User: The target is a DUF4065 domain protein from Campylobacterales.

Target sequence: MKKHEAIIAYIVKHFRESGVVKTKLLKLLWFAHREFMYAYSKNLSELKFIKLPHGPVPKIKEAQKTLDHEKILSKIIDDGILKLENRNGYDYFLCNIDIDVDKFFEPSEICILDETLYELENLSATKLSELSHDSQWNALNMGDTMLVESVFLRDVVEIPESELETLRAKYL

Starting minibinder: MSEEEELTEEERDKEILEELIIIKKEAQYIIKYFIKEAANGDDEARKQLRETLKSMRQIYKELKEILEEN

The predicted pose of the binder on its target:
């Protein structure tokens, strides 16, 4: 089991028997990487992210191939780590194996994963997708790489310019 | 408070606001134009980007706090 696979499995296992749909899983993966970068100035995993319509999705380079998010998830299913259950026409990811947390994760990584999950677990896939459409997402073209490091500018670029212009007019 | 202090503080606040606007525009420029370049760079380029972005965040935060305290 690779590091990024363990992270994905950890997120899915959090939802127990309820499972989690693909879009929500992929957004939680993005936000966990962002929060880890914000707290520790380090990447949580080797995953890279790209712009798609519902927000950032992961990709990874293995040997001389690039695996997109569909292939990443298919591999984890084929390896027996995750499974899909169709419920009323929707596919839910479930994790039925035990994850040896001490083998795969440092305490700081678990802290960030748990905090991310507790903050976002009750948001819908639609709401999480909307939250991921930040200033970076809007500035890029579909398929462009989205850098996790943009999290450091979250408090700078997400303030409306109209708010600053209102303050400027007050002092001019 | 004296009238001199109010006028000086107003001039300082105006300069701080201009710096916040400049930093915000620089951050927007970085997101639009430099993030792609850093994404294709090596690990050292990404480390340098991290430190630059952290510094901009810290400066912005400090200036904004000064402005809001007045």
């Amino acid at each position: 089991m690779k590091k990024h696979e363990a992270i994905i499995a950890y997120i899915v296992k959090h939802f127990r028997e309820s499972g989690v749909v693909k879009t929500k899983l992929l957004k939680l993966l993005w936000f966990a990487h962002r929060e880890f970068m914000y707290a520790y100035s380090k990447n949580l995993s080797e995953l890279k992210f790209i712009k798609l319509p519902h927000g950032p999705v992961p990709k990874i380079k293995e040997a001389q191939k690039t695996l997109d998010h569909e292939k990443i998830l298919s591999k984890i299913i084929d390896d027996g780590i995750l499974k899909l259950e169709n419920r009323n026409g929707y596919d839910y990811f479930l994790c039925n194996i035990d994850i040896d947390v001490d083998k795969f994760f440092e305490p700081s990584e678990i802290c960030i994963l748990d905090e991310t999950l507790y903050e976002l677990e009750n948001l819908s896939a639609t709401k999480l997708s909307e939250l991921s459409h930040d200033s970076q997402w809007n500035a890029l073209n579909m398929g462009d790489t989205m850098l996790v490091e943009s999290v450091f500018l979250r408090d700078v670029v997400e303030i409306p310019e109209s708010e600053l212009e209102t303050l400027r007019a007050k002092y001019l | 408070m004296s009238e001199e202090e109010e006028l000086t503080e107003e001039e300082r606040d105006k300069e701080i606001l201009e710096e916040l606007i400049i930093i915000k525009k620089e951050a927007q420029y970085i997101i639009k134009y430099f993030i792609k370049e850093a994404a294709n760079g090596d690990d050292e380029a990404r480390k340098q980007l991290r430190e630059t972005l952290k510094s901009m965040r810290q400066i912005y935060k400090e200036l904004k706090e000064i402005l809001e305290e007045n």

All structures and outcomes here are computed predictions, not measurements.

True or false: the binder swap Lys24Ile strengthens predicted binding.

Model: False; predicted binding gets weaker. Lys24, in the binder's second helix, hydrogen-bonds to the target backbone at Val156, Val157 and Ile159. An isoleucine side chain cannot donate such bonds, which may be why this variant has no reliable placement. The starting design remains the reference, the best so far.

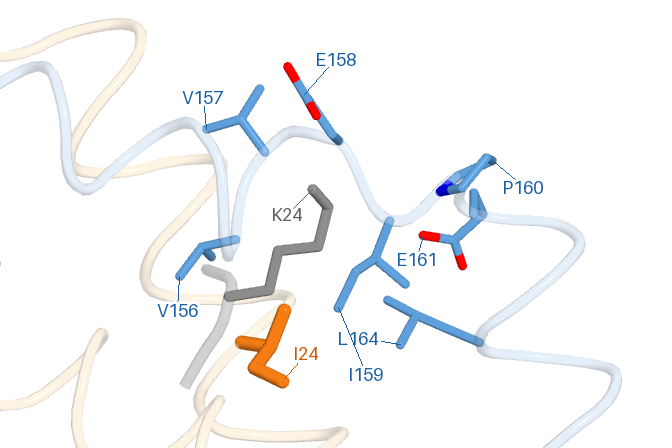
Lys24Ile near target Val156, Val157 and Ile159, with the old side chain gray, the new one orange and target residues blue. Throughout, dashed lines are the polar contacts of just the one model drawn; the description keeps to bonds found in a majority of the models.

User: Does the variant with Ile21Ala, Ile23Asn and Leu53Arg hold the target more tightly?

Model: Seemingly not; its modelled grip loosens greatly, and its position is uncertain. Binder Ile21 and Ile23 only graze the target, whereas Leu53, in the third helix, nestles against target Glu149, Phe152 and Leu153. A charge may suit that largely oily patch poorly, though the swaps are not separated here.

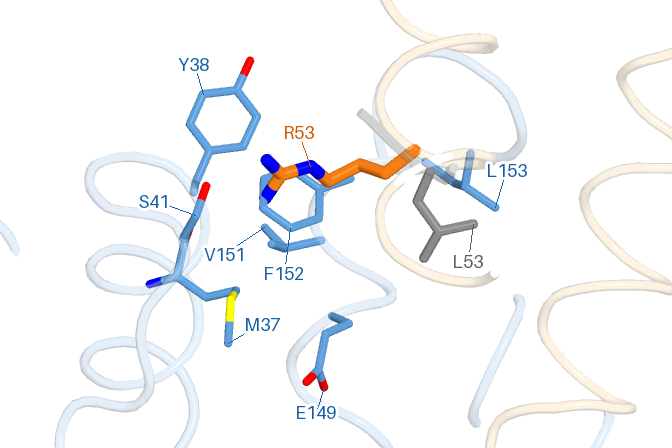
Leu53Arg overlaid on the reference pose, near target Glu149, Phe152 and Leu153.

User: Explain whether combining Leu53Glu, Lys54Glu and Tyr60Asn gains or loses affinity.

Model: It loses predicted affinity, with no dependable bound arrangement. In the reference, binder Lys54 hydrogen-bonds to target Ser41, while binder Leu53 and Tyr60 cover target Phe152, Leu153, Val156 and Ile159. Making this helix face more polar plausibly spoils that hydrophobic match.

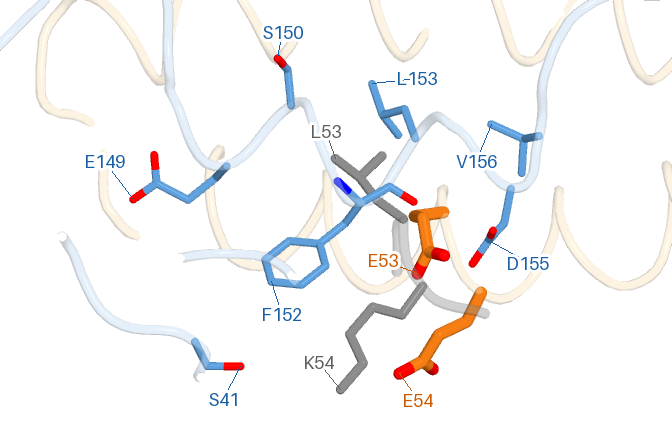
Leu53Glu and Lys54Glu near target Ser41, Glu149, Phe152 and Leu153.

User: Would Met56Ile likely compromise the binder's hold?

Model: Unlikely; the hold is predicted to tighten greatly. Met56, in the binder's third helix, hardly reaches target Leu153, but isoleucine rests against it. Its stiffer, branched side chain may seat the helix better. Binder Ile31 also gains contact with target Ser150, and binder Arg50 hydrogen-bonds to the backbone of target Ser41. This variant becomes the reference.

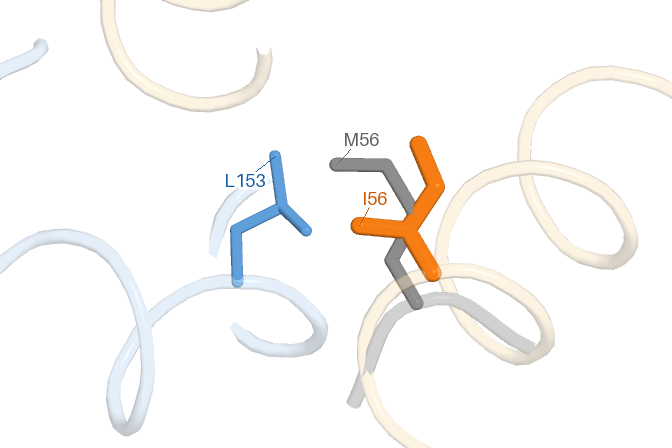
Met56Ile beside target Leu153.

User: Can I order Gln28Lys, Arg57His and Lys64Arg together without worrying about losing binding?

Model: No, binding is expected to drop. Binder position 28 trades contact with target Val157 for a salt bridge to Glu161. Binder His57 keeps the hydrogen bond to target Tyr38 and adds one to the Phe152 backbone, while position 64 still pairs with target Glu163. Binder Arg50 leaves target Phe152, but the contacts do not clearly explain the drop.

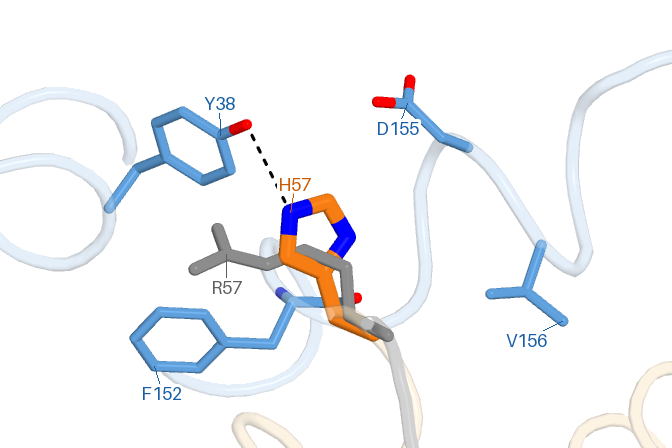
Arg57His near target Tyr38, Phe152 and Asp155.

User: True or false: Arg57His alone strengthens binding.

Model: False; computed binding gets much weaker. Like arginine, histidine touches target Tyr38 and Phe152. Elsewhere, some contacts form, but binder Lys24 and Arg50 lose hydrogen bonds to the target backbone at Val156 and Ser41, respectively. The cost may come from subtle reseating in this particular design.

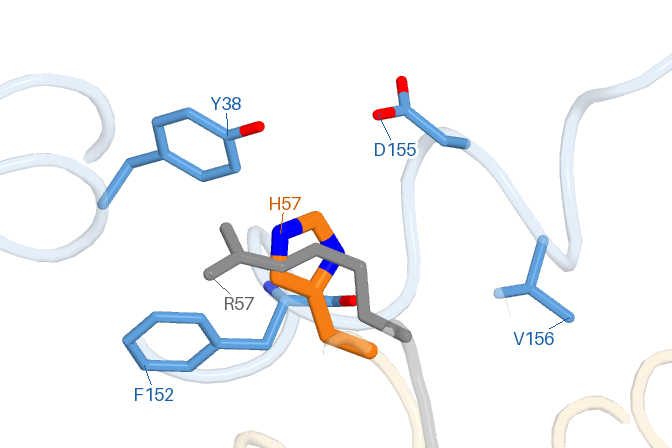
Arg57His beside target Tyr38, Phe152, Asp155 and Val156.

User: Does the Gln28Lys variant hold on more tightly?

Model: Seemingly not; its predicted grip stays similar. Either side chain lies against target Val157, suggesting that this second-helix position tolerates a charge. Binder Arg57 loses its hydrogen bond to target Tyr38 without evident net cost. The swap is not kept.

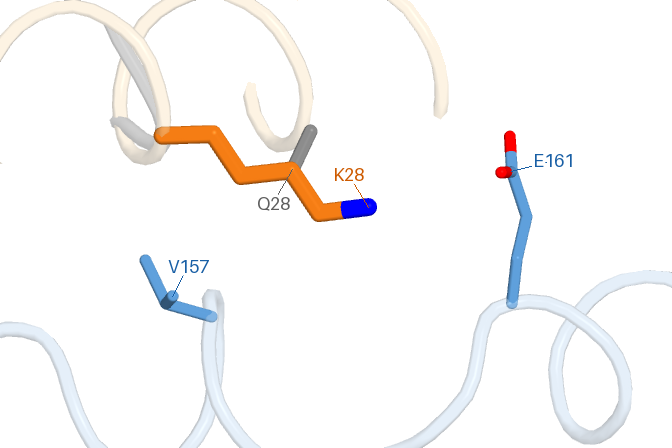
Gln28Lys near target Val157 and Glu161.

User: Explain whether Arg50Leu gains or loses affinity compared with the reference.

Model: It loses predicted affinity. Arg50, in the binder's third helix, forms a salt bridge with target Glu149, bonds to the Ser41 backbone and touches Met37. Leucine still meets target Glu149 and Phe152 but supplies neither polar link, so arginine's charge and reach probably matter.

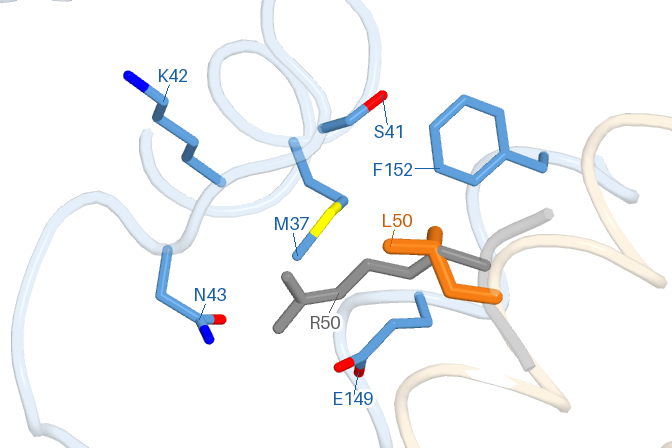
Arg50Leu among target Met37, Ser41, Glu149 and Phe152.

User: Would Lys32Glu, Arg50Ile and Ile56Asn together likely compromise the hold?

Model: Yes, severely, according to the prediction, which cannot place the binder with confidence. The swaps reverse a charge beside target Ala139, remove the salt bridge from position 50 to target Glu149, and put a polar group where isoleucine meets target Leu153. Any of these could contribute.

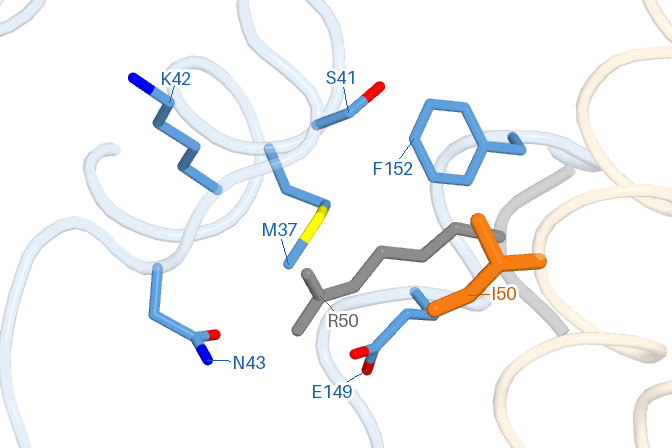
Arg50Ile overlaid on the reference pose, near target Met37, Ser41 and Glu149.

User: Can I order Ala39Asn without worrying about losing binding?

Model: No, predicted binding drops. Ala39, in the binder's second helix, sits against target Thr145 and Leu147. Asparagine keeps both contacts and adds a hydrogen bond to Thr145, so the contacts alone do not explain the loss. Perhaps that bond cannot repay the cost of stripping water from the larger amide.

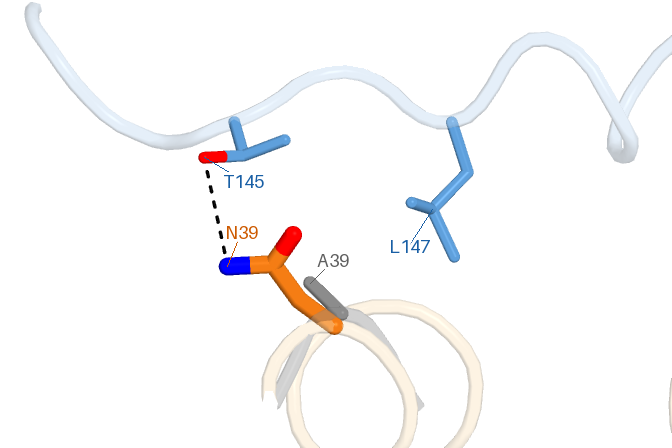
Ala39Asn beside target Thr145 and Leu147.

User: True or false: Leu53Val strengthens binding.

Model: False; modelled binding gets far weaker. Valine still touches target Phe152 and Leu153 but no longer reaches Glu149. Nearby, binder Arg50 loses its bond to target Ser41 and its contact with Phe152. Being hydrophobic seems insufficient here: leucine's length, and perhaps its greater preference for helices, may count too.

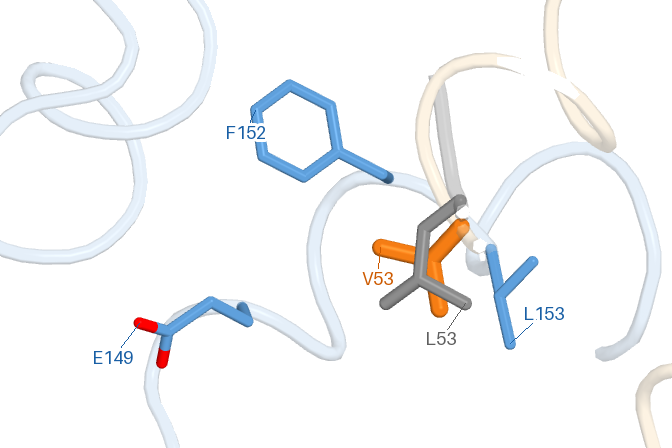
Leu53Val beside target Glu149, Phe152 and Leu153.

User: Does the variant with Glu10Asp, Leu17Asn and Lys54Leu hold on more tightly?

Model: Seemingly not; its computed grip loosens sharply, leaving no trustworthy pose. In the reference's first helix, Glu10 just brushes target Tyr171, and Leu17 leans on target Leu167 and Arg168. Losing that nonpolar side chain, or binder Lys54's hydrogen bond to target Ser41, could be responsible.

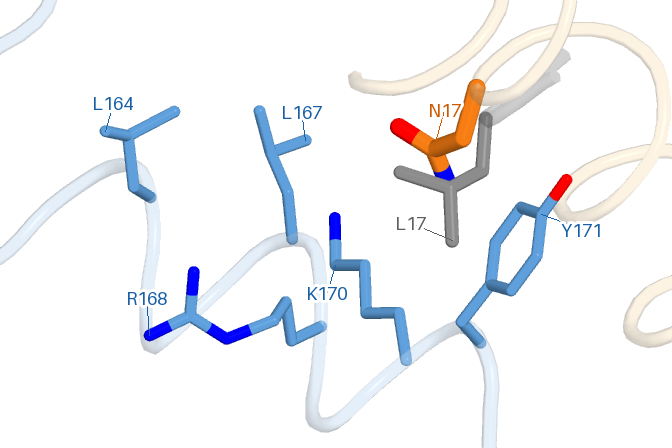
Leu17Asn near target Leu167, Arg168 and Tyr171.

User: Explain whether Leu17Ile gains or loses affinity.

Model: Neither; predicted affinity is about the same. Isoleucine preserves the contacts with target Leu167 and Arg168 and adds Tyr171. Elsewhere, binder Ile21 gains contact with target Leu164, while binder Arg57 loses its bond to target Tyr38. Either hydrophobic shape appears acceptable, and the reference keeps leucine.

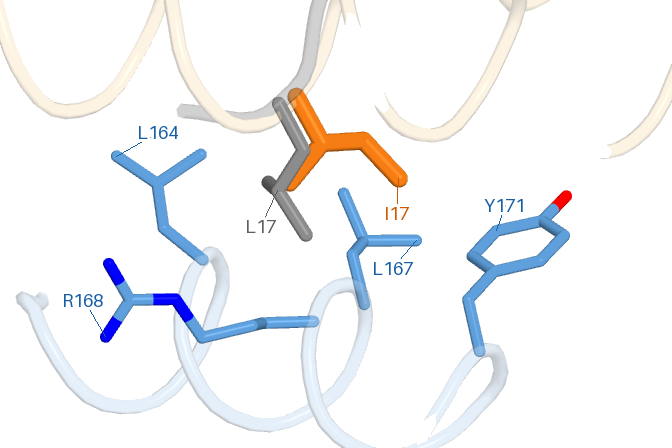
Leu17Ile near target Leu164, Leu167, Arg168 and Tyr171.

User: Would Ala27Tyr, Arg46Tyr and Arg57Trp together likely compromise the hold?

Model: Yes, a large loss is predicted, and no convincing docking emerges. In the reference, binder Ala27 fits against target Leu153 and Val156, binder Arg46 against target Leu147 and Glu149, and binder Arg57 against target Tyr38 and Phe152. Bulky rings may crowd these sites, though no single swap can be blamed.

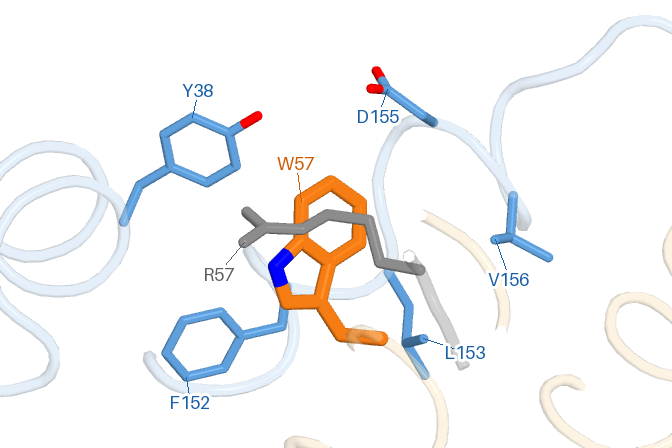
Arg57Trp near target Tyr38, Phe152 and Asp155.

User: Can I order Ile23Asn, Ile35Phe and Arg57His together without worrying about losing binding?

Model: Yes, going by the prediction, binding should improve greatly, and this variant becomes the reference. In the binder's second helix, Phe35 keeps isoleucine's contacts with target Gln136 and Leu147 and extends to Glu149, Ser150 and Leu153. Binder loop position 23 now skims target Glu158 instead of Val156, and binder His57 adds a hydrogen bond to the backbone of target Phe152.

The binder also shifts: its Ile21 forms a backbone-to-backbone hydrogen bond with target Ile159, while its Lys24 gives up bonds to target Val156 and Val157. The phenyl ring's wider coverage is a plausible cause of the gain, but no variant isolates it.

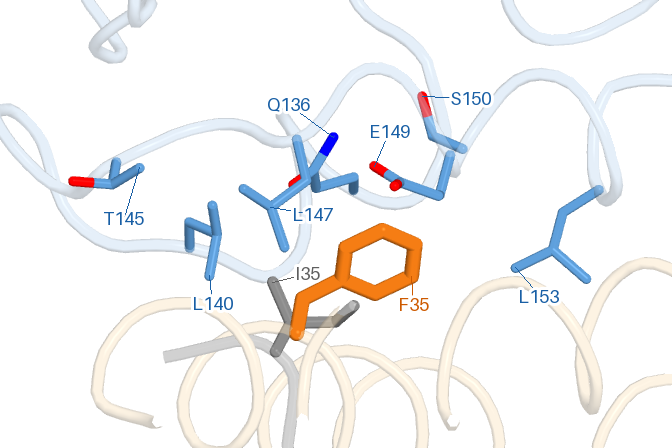
Ile35Phe among target Gln136, Leu147, Glu149, Ser150 and Leu153.

User: Which design is best overall?

Model: The one carrying Ile23Asn, Ile35Phe, Met56Ile and Arg57His. It has a confidently modelled interface and is predicted to bind far better than the start.

Final sequence: MSEEEELTEEERDKEILEELIINKKEAQYIIKYFFKEAANGDDEARKQLRETLKSIHQIYKELKEILEEN

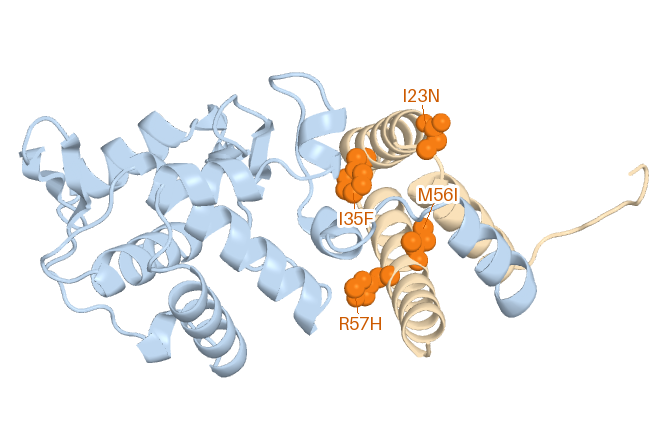
The final complex, with the target pale blue, the binder pale orange and side chains that differ from the start as orange spheres.

User: What does this target want from a binder?

Model: The predictions favor well-fitted hydrophobic side chains around target Leu147, Phe152 and Leu153: leucine at binder position 53, isoleucine at 56 and, as part of a combination, phenylalanine at 35. Around that core, they favor arginine at 50 to pair with target Glu149, small alanine at 39 and, at least in the starting pose, lysine at 24 to meet the target backbone. Before the pose shift, position 17 accepts leucine or isoleucine, and 28 glutamine or lysine.

They argue against shortening binder Leu53, replacing Lys24 or Arg50 with nonpolar residues, or putting asparagine at 39. Charges at 53, asparagine at 17 or 56, and large rings at 27, 46 and 57 also look unfavorable, though only in combined swaps. Histidine at 57 depends on context: the predictions disfavor it alone and favor the design that joins it with Asn23 and Phe35.